Researcher: The target is a carboxypeptidase regulatory-like domain-containing protein from Methylococcaceae.

Target sequence: MKRIHLAVIFSAIFVAYPAFAEQTSITPQTQGDVTFVSGGIGINELSQMRALQSDYNLSLLFSVSGTGEYLSDVKVVIKDSNNTICLETVANGPMLFIKLKPGRYSFQVENGGSTRTGKVTVAGNKLSKLSFSLPE

Starting nanobody, numbered sequentially along the chain: QVQLVETGGGLVQAGGSLRLSCAASGNTGIPLATGWFRQAPGKQRELVAAISSGGITEYADSVKGRFTISRDNTKGSVYLQMNSLKPEDTAVYYCAAYITDSRLNLNEYWGRGTQVTVSS

Predicted structure:
């Protein structure tokens, strides 16, 4: 379950610098106009995520239904008010920080075939936060 | 408010063992990670061992094979079993935890520390 995407990533044989080496160092990414970062597996990533949190206006946290343990590798799709996808990614760790323009957004998150949805209105300088509980 | 309390420090002969315990007050849910750090006089604080909510462990190279971190999920306590202690392990040992608050802010909490002294 927690290793579904690891085998795929290990099979990527291109380029001298594999994404895995750079993922041990938390690196913000951009998709279109959306900047995001995911992490929080272990103390080093948590320290880096904590230092980055103020740069973002949306924070997502993923946990296991019933236990409250934390989930990694959750698939996330974010759509704007026109139902246009503005971010589609896999959260590498249990936390995902996102910078979005102010507006209304909908979320679909998926783990192991189970889905959850949510909605948020992102305001200018206020951090918006959502948590999702999913089965393992 | 979350408070972390370390116990189990003390004076021990080289080659001996100690077990440190870290307990959190308050019902804050499961930390994303809890770890043990140490600081010897004149040195920077360094990570010794950590355990994630999923049970993944990390160890400093200097303690691998000698120290074991574990968590009791029923009590929420985190332990550091320290075997084959050396004088170089002498330090103040701190418990630290990363926990989200009710507003999902990621916070870092530290205990006050417990002294471990390993005599030759």
């Amino acid at each position: 379950m927690k290793r579904i995407h690891l085998a795929v990533i290990f099979s990527a044989i291109f380029v001298a610098y594999p994404a895995f080496a750079e993922q041990t160092s938390i690196t913000p990414q951009t998709q279109g106009d959306v900047t995001f970062v995911s992490g929080g597996i272990g103390i080093n990533e948590l320290s880096q995520m904590r230092a980055l949190q103020s740069d973002y206006n949306l924070s997502l946290l993923f946990s296991v239904s019933g236990t409250g343990e934390y989930l990694s590798d959750v698939k996330v799709v974010i759509k704007d008010s026109n139902n246009t996808i503005c971010l589609e990614t896999v959260a590498n760790g249990p936390m995902l920080f996102i910078k979005l323009k102010p507006g209304r957004y909908s979320f679909q998150v998926e783990n192991g075939g189970s889905t959850r949805t949510g909605k948020v209105t992102v305001a200018g300088n206020k951090l918006s936060k959502l948590s999702f509980s999913l089965p393992e | 408010q979350v408070q972390l309390v370390e116990t189990g420090g003390g004076l021990v002969q080289a080659g001996g063992s100690l077990r440190l315990s870290c307990a959190a007050s308050g019902n804050t849910g499961i930390p994303l990670a809890t770890g043990w750090f140490r600081q010897a006089p004149g040195k920077q604080r360094e990570l010794v061992a950590a355990i994630s909510s999923g049970g993944i462990t990390e160890y400093a190279d200097s303690v691998k094979g000698r120290f074991t971190i574990s968590r009791d999920n029923t009590k929420g306590s985190v332990y550091l079993q320290m075997n084959s202690l050396k004088p170089e392990d002498t330090a103040v040992y701190y418990c630290a935890a990363y926990i989200t608050d009710s507003r999902l802010n990621l916070n870092e909490y530290w205990g006050r520390g417990t002294q471990v002294t390993v005599s030759s």

Modeller: All structures and binding outcomes here are computed, with none measured experimentally.

Researcher: Describe how the A33P variant binds compared with the starting design.

Modeller: It is predicted to bind more weakly. In the binder's CDR1, alanine rests against target I43, whereas proline meets target L46 and Y70. The pose shifts, and binder I30 loses its hold on Y70. Proline's rigid backbone may reshape the loop.

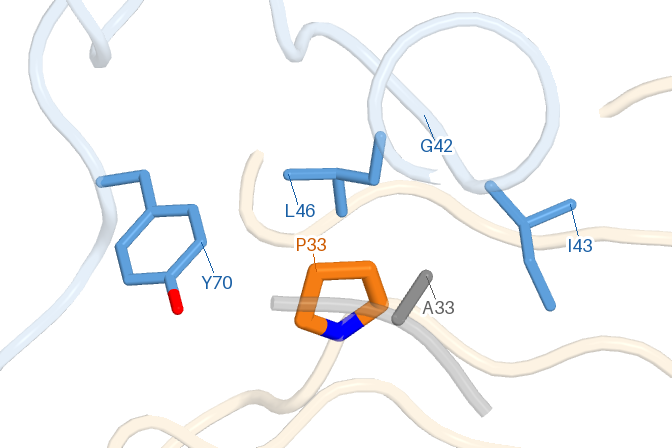
A33P near target I43, L46 and Y70, with the old side chain gray, the new one orange and target residues blue. Only one of the repeated predictions is pictured each time, with dashes for its possible hydrogen bonds; the description keeps to bonds found in a majority of the models.

Researcher: Does L104W leave affinity intact?

Modeller: No, predicted affinity drops. This CDR3 leucine lies against target K129 and L130. Tryptophan trades L130 for S131 and adds a backbone hydrogen bond to K129, but its bulk may suit the site less well.

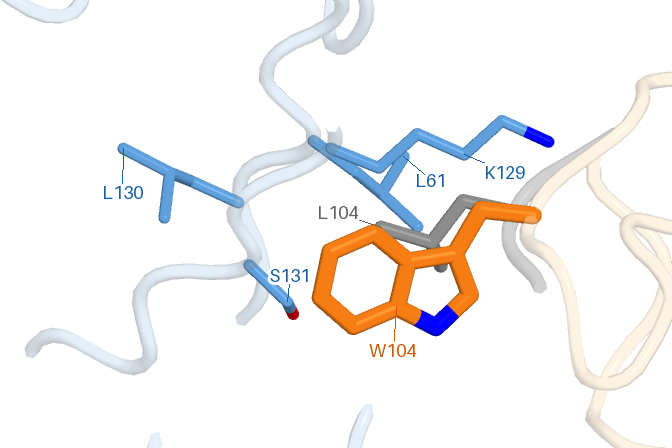
L104W beside target K129, L130 and S131.

Researcher: Can L106Q out-bind the incumbent?

Modeller: No, it falls far short in the predictions. The CDR3 leucine nestles among target L46, M49, R50 and M95, its backbone bonding to Q53. Glutamine keeps only the M95 packing, its backbone bonds to R50 instead, and the pose moves. A polar amide probably suits this largely hydrophobic patch poorly.

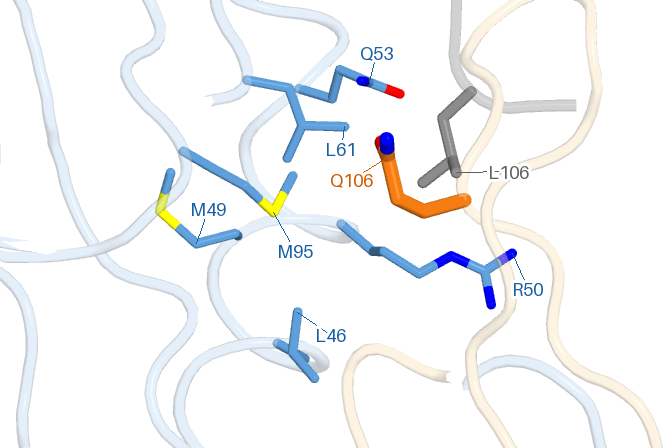
L106Q among target L46, M49, R50, Q53 and M95.

Researcher: Tell me if I30Y compromises binding.

Modeller: Yes, modelled binding is severely compromised. The CDR1 isoleucine leans on target Y70 and makes a backbone hydrogen bond to it, while tyrosine finds no stable partner. Binder L32 also loses target P94, suggesting that the larger ring unsettles the loop.

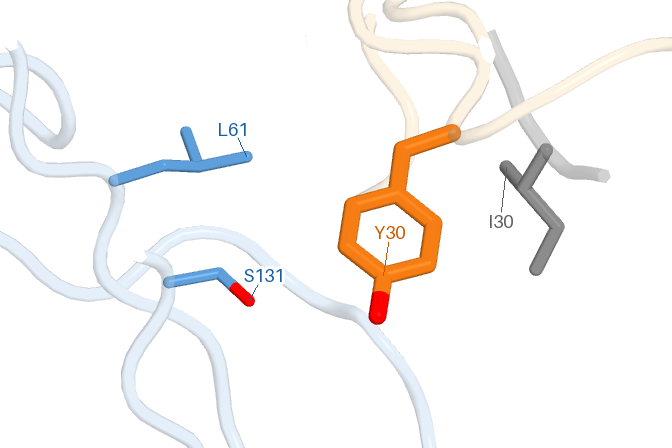
I30Y with target L61 and S131, the old binder superimposed on the new pose.

Researcher: With L32I, is binding tightened or loosened?

Modeller: Loosened, by the look of the prediction. Leucine in CDR1 spans target L46, Y70, P94 and M95, but isoleucine reaches only L46 and Y70. Both are hydrophobic, so shape seems to matter.

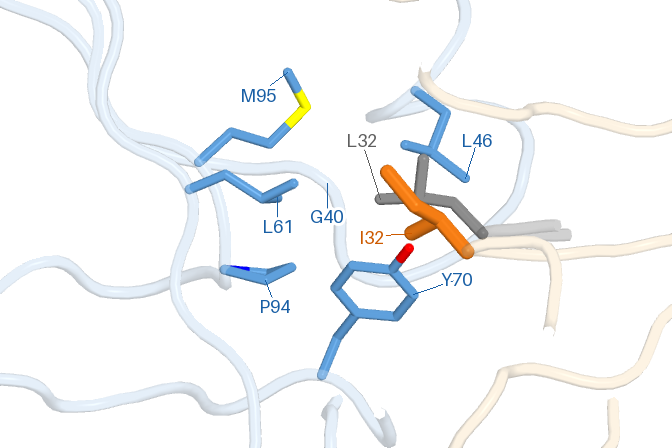
L32I facing target L46, Y70, P94 and M95.

Researcher: Would R103S outcompete the incumbent?

Modeller: Yes, it is expected to, and this swap is carried forward. The CDR3 arginine makes a backbone hydrogen bond to target K129, whereas serine only grazes L127 and K129. Binder L104 also loses target L130. These losses don't explain the gain, though removing a positive charge near a lysine may ease repulsion.

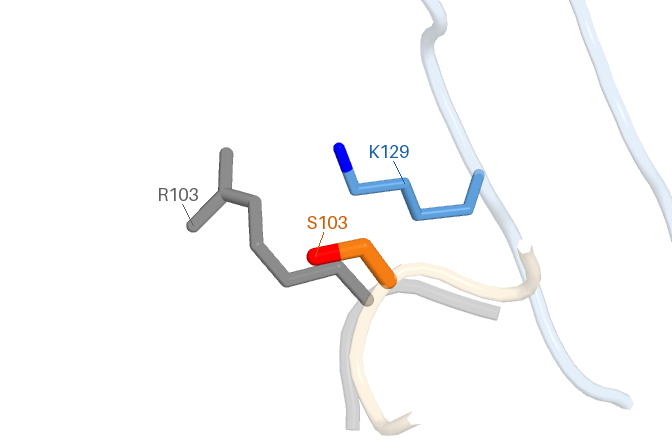
R103S next to target K129.

Researcher: How does E108Y bind compared with the new incumbent?

Modeller: Far more weakly, the prediction says. The CDR3 glutamate lies against target R50 and forms a salt bridge with it. The variant has no reliable pose, plausibly because neutral tyrosine cannot replace that charge pairing.

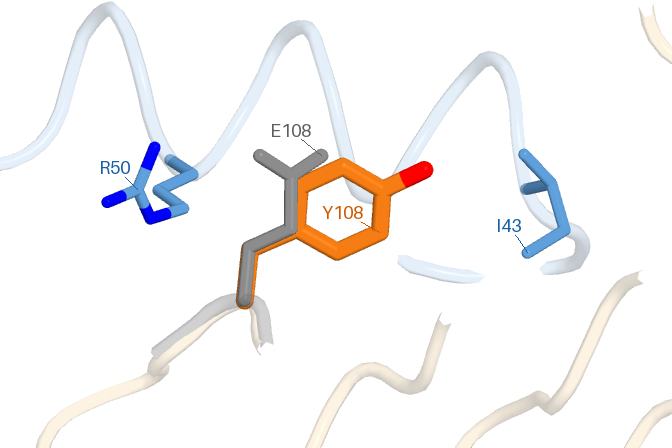
E108Y near target I43 and R50, the variant superimposed on the earlier design's pose.

Researcher: Does Y98N preserve affinity?

Modeller: No, computed affinity drops sharply. This CDR3 tyrosine covers I43, L46, S47 and R50 on a helical stretch of the target. With asparagine the binder's placement is uncertain, and a small amide probably cannot cover that surface.

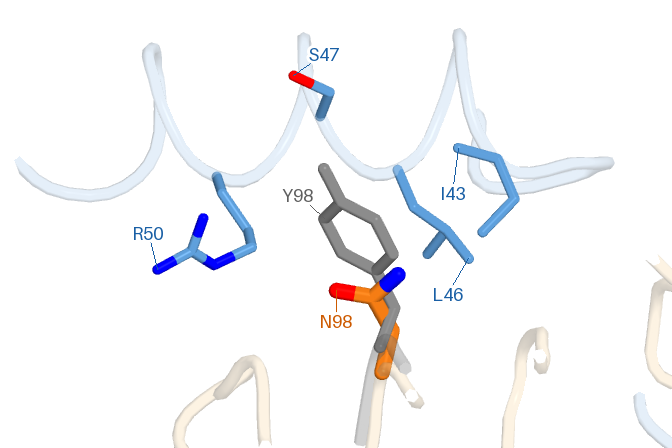
Y98N alongside target I43, L46, S47 and R50.

Researcher: Can Y98F beat the incumbent?

Modeller: No, it is predicted to fall far short. Phenylalanine retains target I43, L46 and S47 but not R50, while binder L104 regains target L130. Such modest changes hardly explain the size of the drop. The missing hydroxyl may matter, although no hydrogen bond from it is evident.

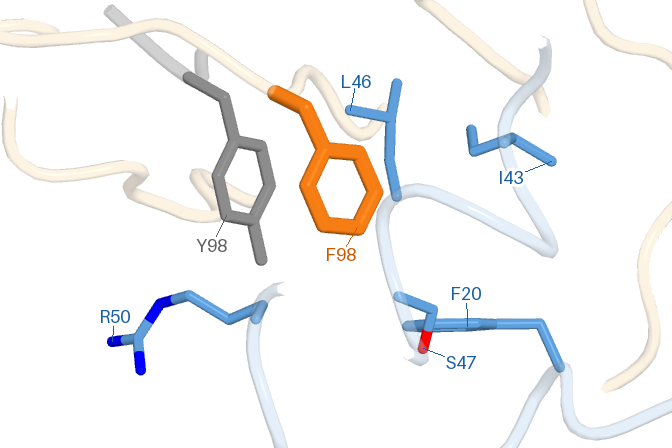
Y98F with target F20, I43, L46, S47 and R50.

Researcher: Tell me whether L104F harms binding.

Modeller: Yes, predicted binding suffers greatly. In the incumbent, leucine touches target S59, L61 and K129, and its backbone bonds to Q53. Phenylalanine keeps only K129, and binder T100 loses target M95. Together with the tryptophan step, this suggests that aromatic rings fit poorly here.

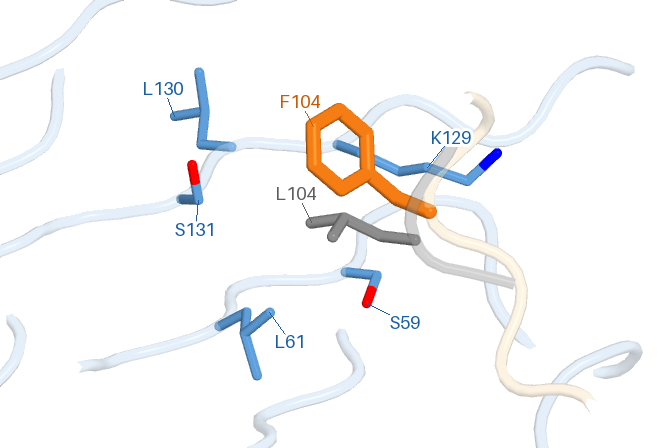
L104F near target S59, L61 and K129.

Researcher: Does Y98H tighten or loosen binding?

Modeller: It loosens modelled binding considerably. No dependable pose emerges, so histidine's contacts are unknown. Its smaller, more polar ring may be a poor substitute for tyrosine over target I43 and L46.

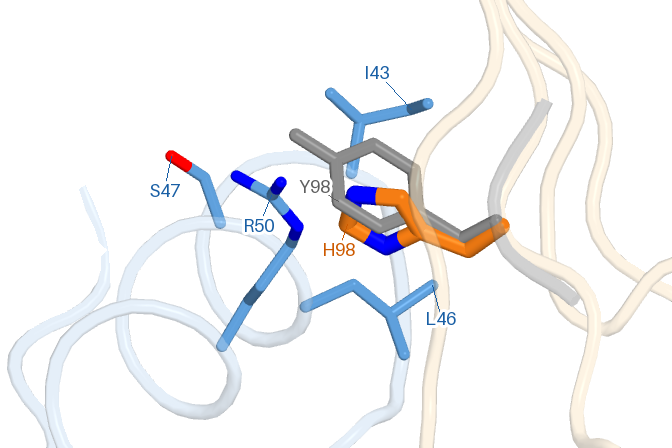
Y98H by target I43, L46, S47 and R50, the variant overlaid on the earlier design's pose.

Researcher: Would L32N win the target from the incumbent?

Modeller: No, it is expected to lose. Like isoleucine, asparagine keeps target L46 and Y70 but gives up P94 and M95. Binder S53 gains a hydrogen bond to the target's Y70 backbone, while binder I30 lets go of Y70. Leucine's reach across this hydrophobic patch again appears useful.

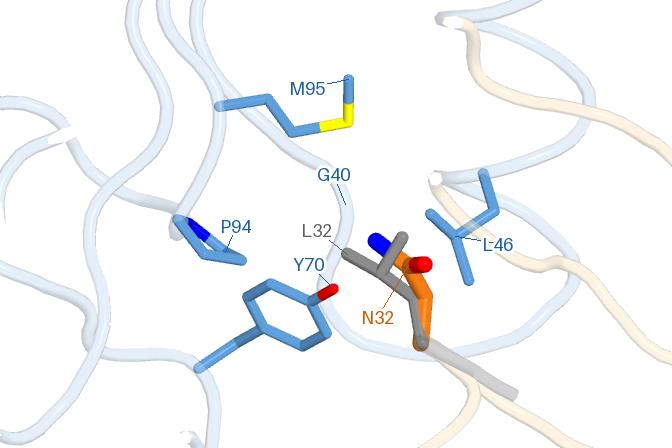
L32N among target L46, Y70, P94 and M95.

Researcher: Describe how E58Y binds relative to the incumbent.

Modeller: It is predicted to bind much more weakly. The CDR2 glutamate hydrogen-bonds to the backbone of target I43, whereas tyrosine makes no lasting contact. A carboxylate is a good acceptor for a backbone amide, and the bulky ring probably cannot reproduce that geometry.

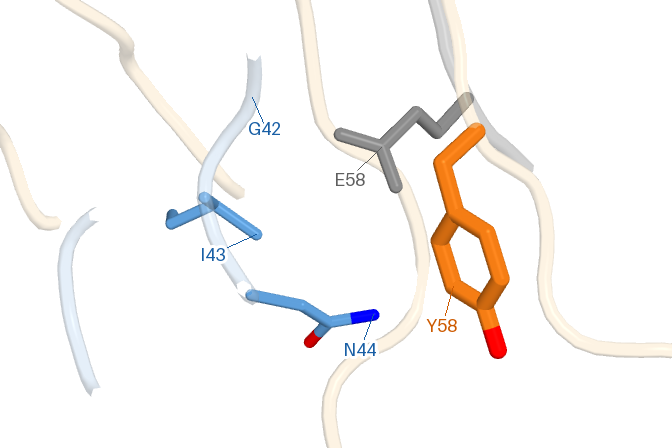
E58Y beside target G42, I43 and N44.

Researcher: Does N105Q leave affinity unchanged?

Modeller: No, predicted affinity increases, and the swap joins R103S in the incumbent. The CDR3 asparagine only brushes target Q53 and L127, while glutamine hydrogen-bonds to Q53. The extra methylene probably brings the amide within reach.

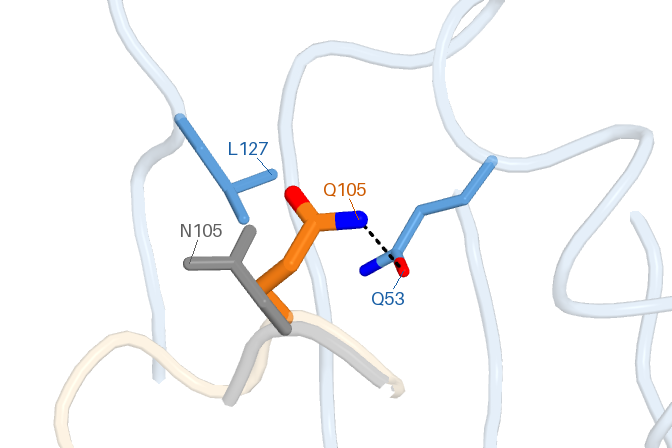
N105Q with target Q53 and L127.

Researcher: On this background, can E108Y out-bind the incumbent?

Modeller: No, its computed binding again falls far short. The swap removes the carboxylate that pairs with target R50, and the binder has no convincing placement. The new glutamine apparently cannot compensate.

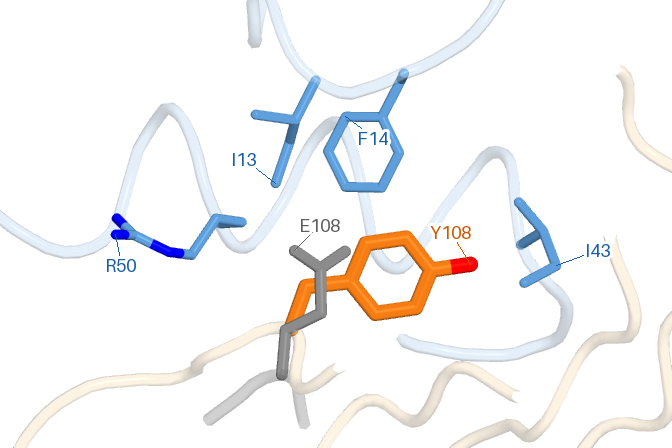
E108Y near target I13, F14, I43 and R50.

Researcher: Tell me if L106F compromises binding.

Modeller: Yes, heavily, according to the prediction. Phenylalanine still meets target L46, M49, R50 and M95, but touches Q53 without leucine's backbone hydrogen bond. Backbone bonds from binder S102 to target K129 and binder L104 to target Q53 also disappear, though binder S103 gains one to K129. The ring may displace CDR3, so hydrophobicity alone seems insufficient.

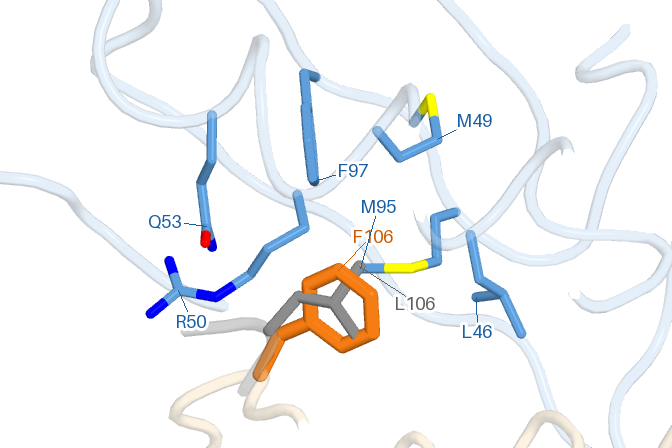
L106F among target L46, M49, R50, Q53, M95 and F97.

Researcher: With S102P, is binding tighter or looser?

Modeller: Looser, as modelled. The CDR3 serine has a backbone hydrogen bond to target K129, which proline merely skims. Proline lacks an amide hydrogen and restricts the backbone, and either could cost that bond.

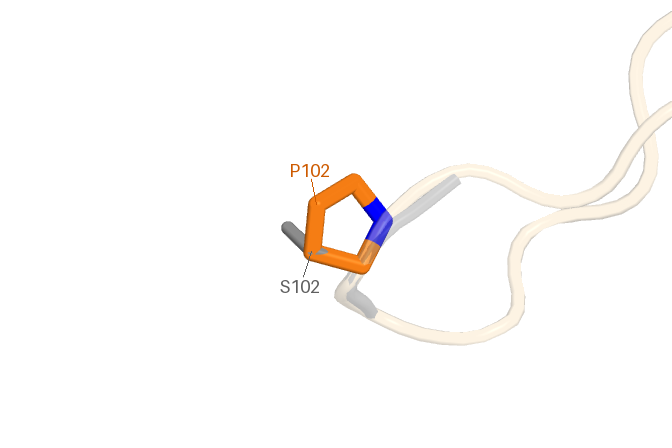
S102P, with no target residue close enough to be drawn.

Researcher: With N105Q in place, would Y98F outcompete the incumbent?

Modeller: No, it is predicted to lose, though less heavily than before. Both rings contact target I43, L46 and S47. This time phenylalanine adds R50, while binder L104 loses its backbone bond to target Q53. Since phenylalanine trails with or without R50, that contact cannot account for both steps.

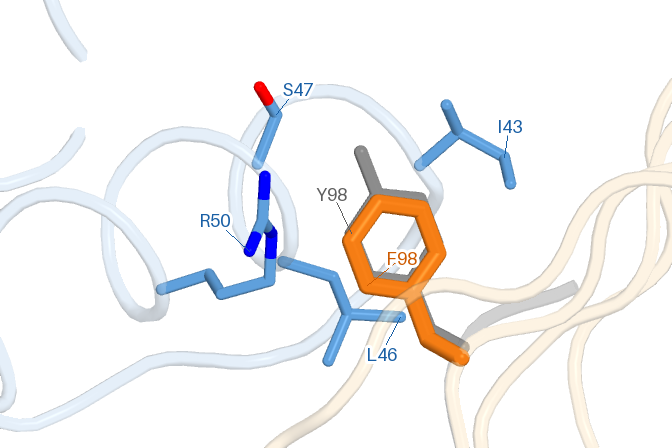
Y98F against target I43, L46, S47 and R50.

Researcher: Which design comes out best overall?

Modeller: R103S+N105Q, which is predicted to bind far better than the start and has a confidently modelled interface.

Its sequence: QVQLVETGGGLVQAGGSLRLSCAASGNTGIPLATGWFRQAPGKQRELVAAISSGGITEYADSVKGRFTISRDNTKGSVYLQMNSLKPEDTAVYYCAAYITDSSLQLNEYWGRGTQVTVSS

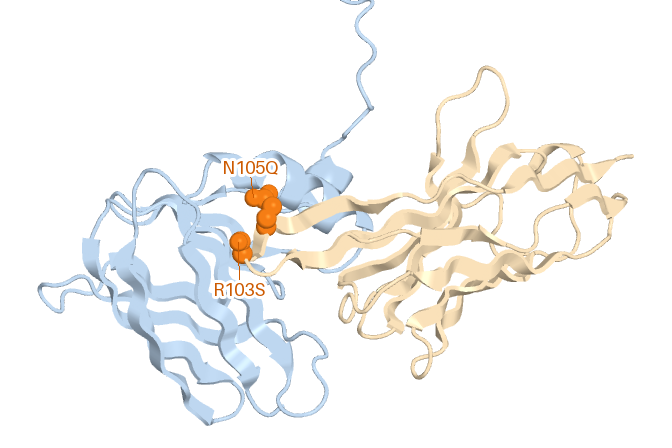
The whole final complex, with the target pale blue, the binder pale orange and the R103S+N105Q side chains as orange spheres.

Researcher: What does this target want from a binder?

Modeller: The predictions favor closely fitting hydrophobic side chains around target L46 and M95. That means leucine at binder position 32, reaching target Y70 and P94, and leucine at 106, reaching target M49 and R50. They also favor the binder's isoleucine at 30 against target Y70, tyrosine at 98 over target I43, L46 and S47, and leucine at 104 along the target's S59 to L61 strand.

Among the binder's polar positions, they favor glutamate at 108 for target R50, glutamate at 58 for the target's I43 backbone, glutamine at 105 for target Q53, and serine over arginine at 103, near target K129.

They argue against proline at binder positions 33 and 102, and against the aromatic replacements tried at 30, 58, 104, 106 and 108. Polar substitutes at 32, 98 and 106 also lower predicted binding, as do swaps as conservative as L32I and Y98F.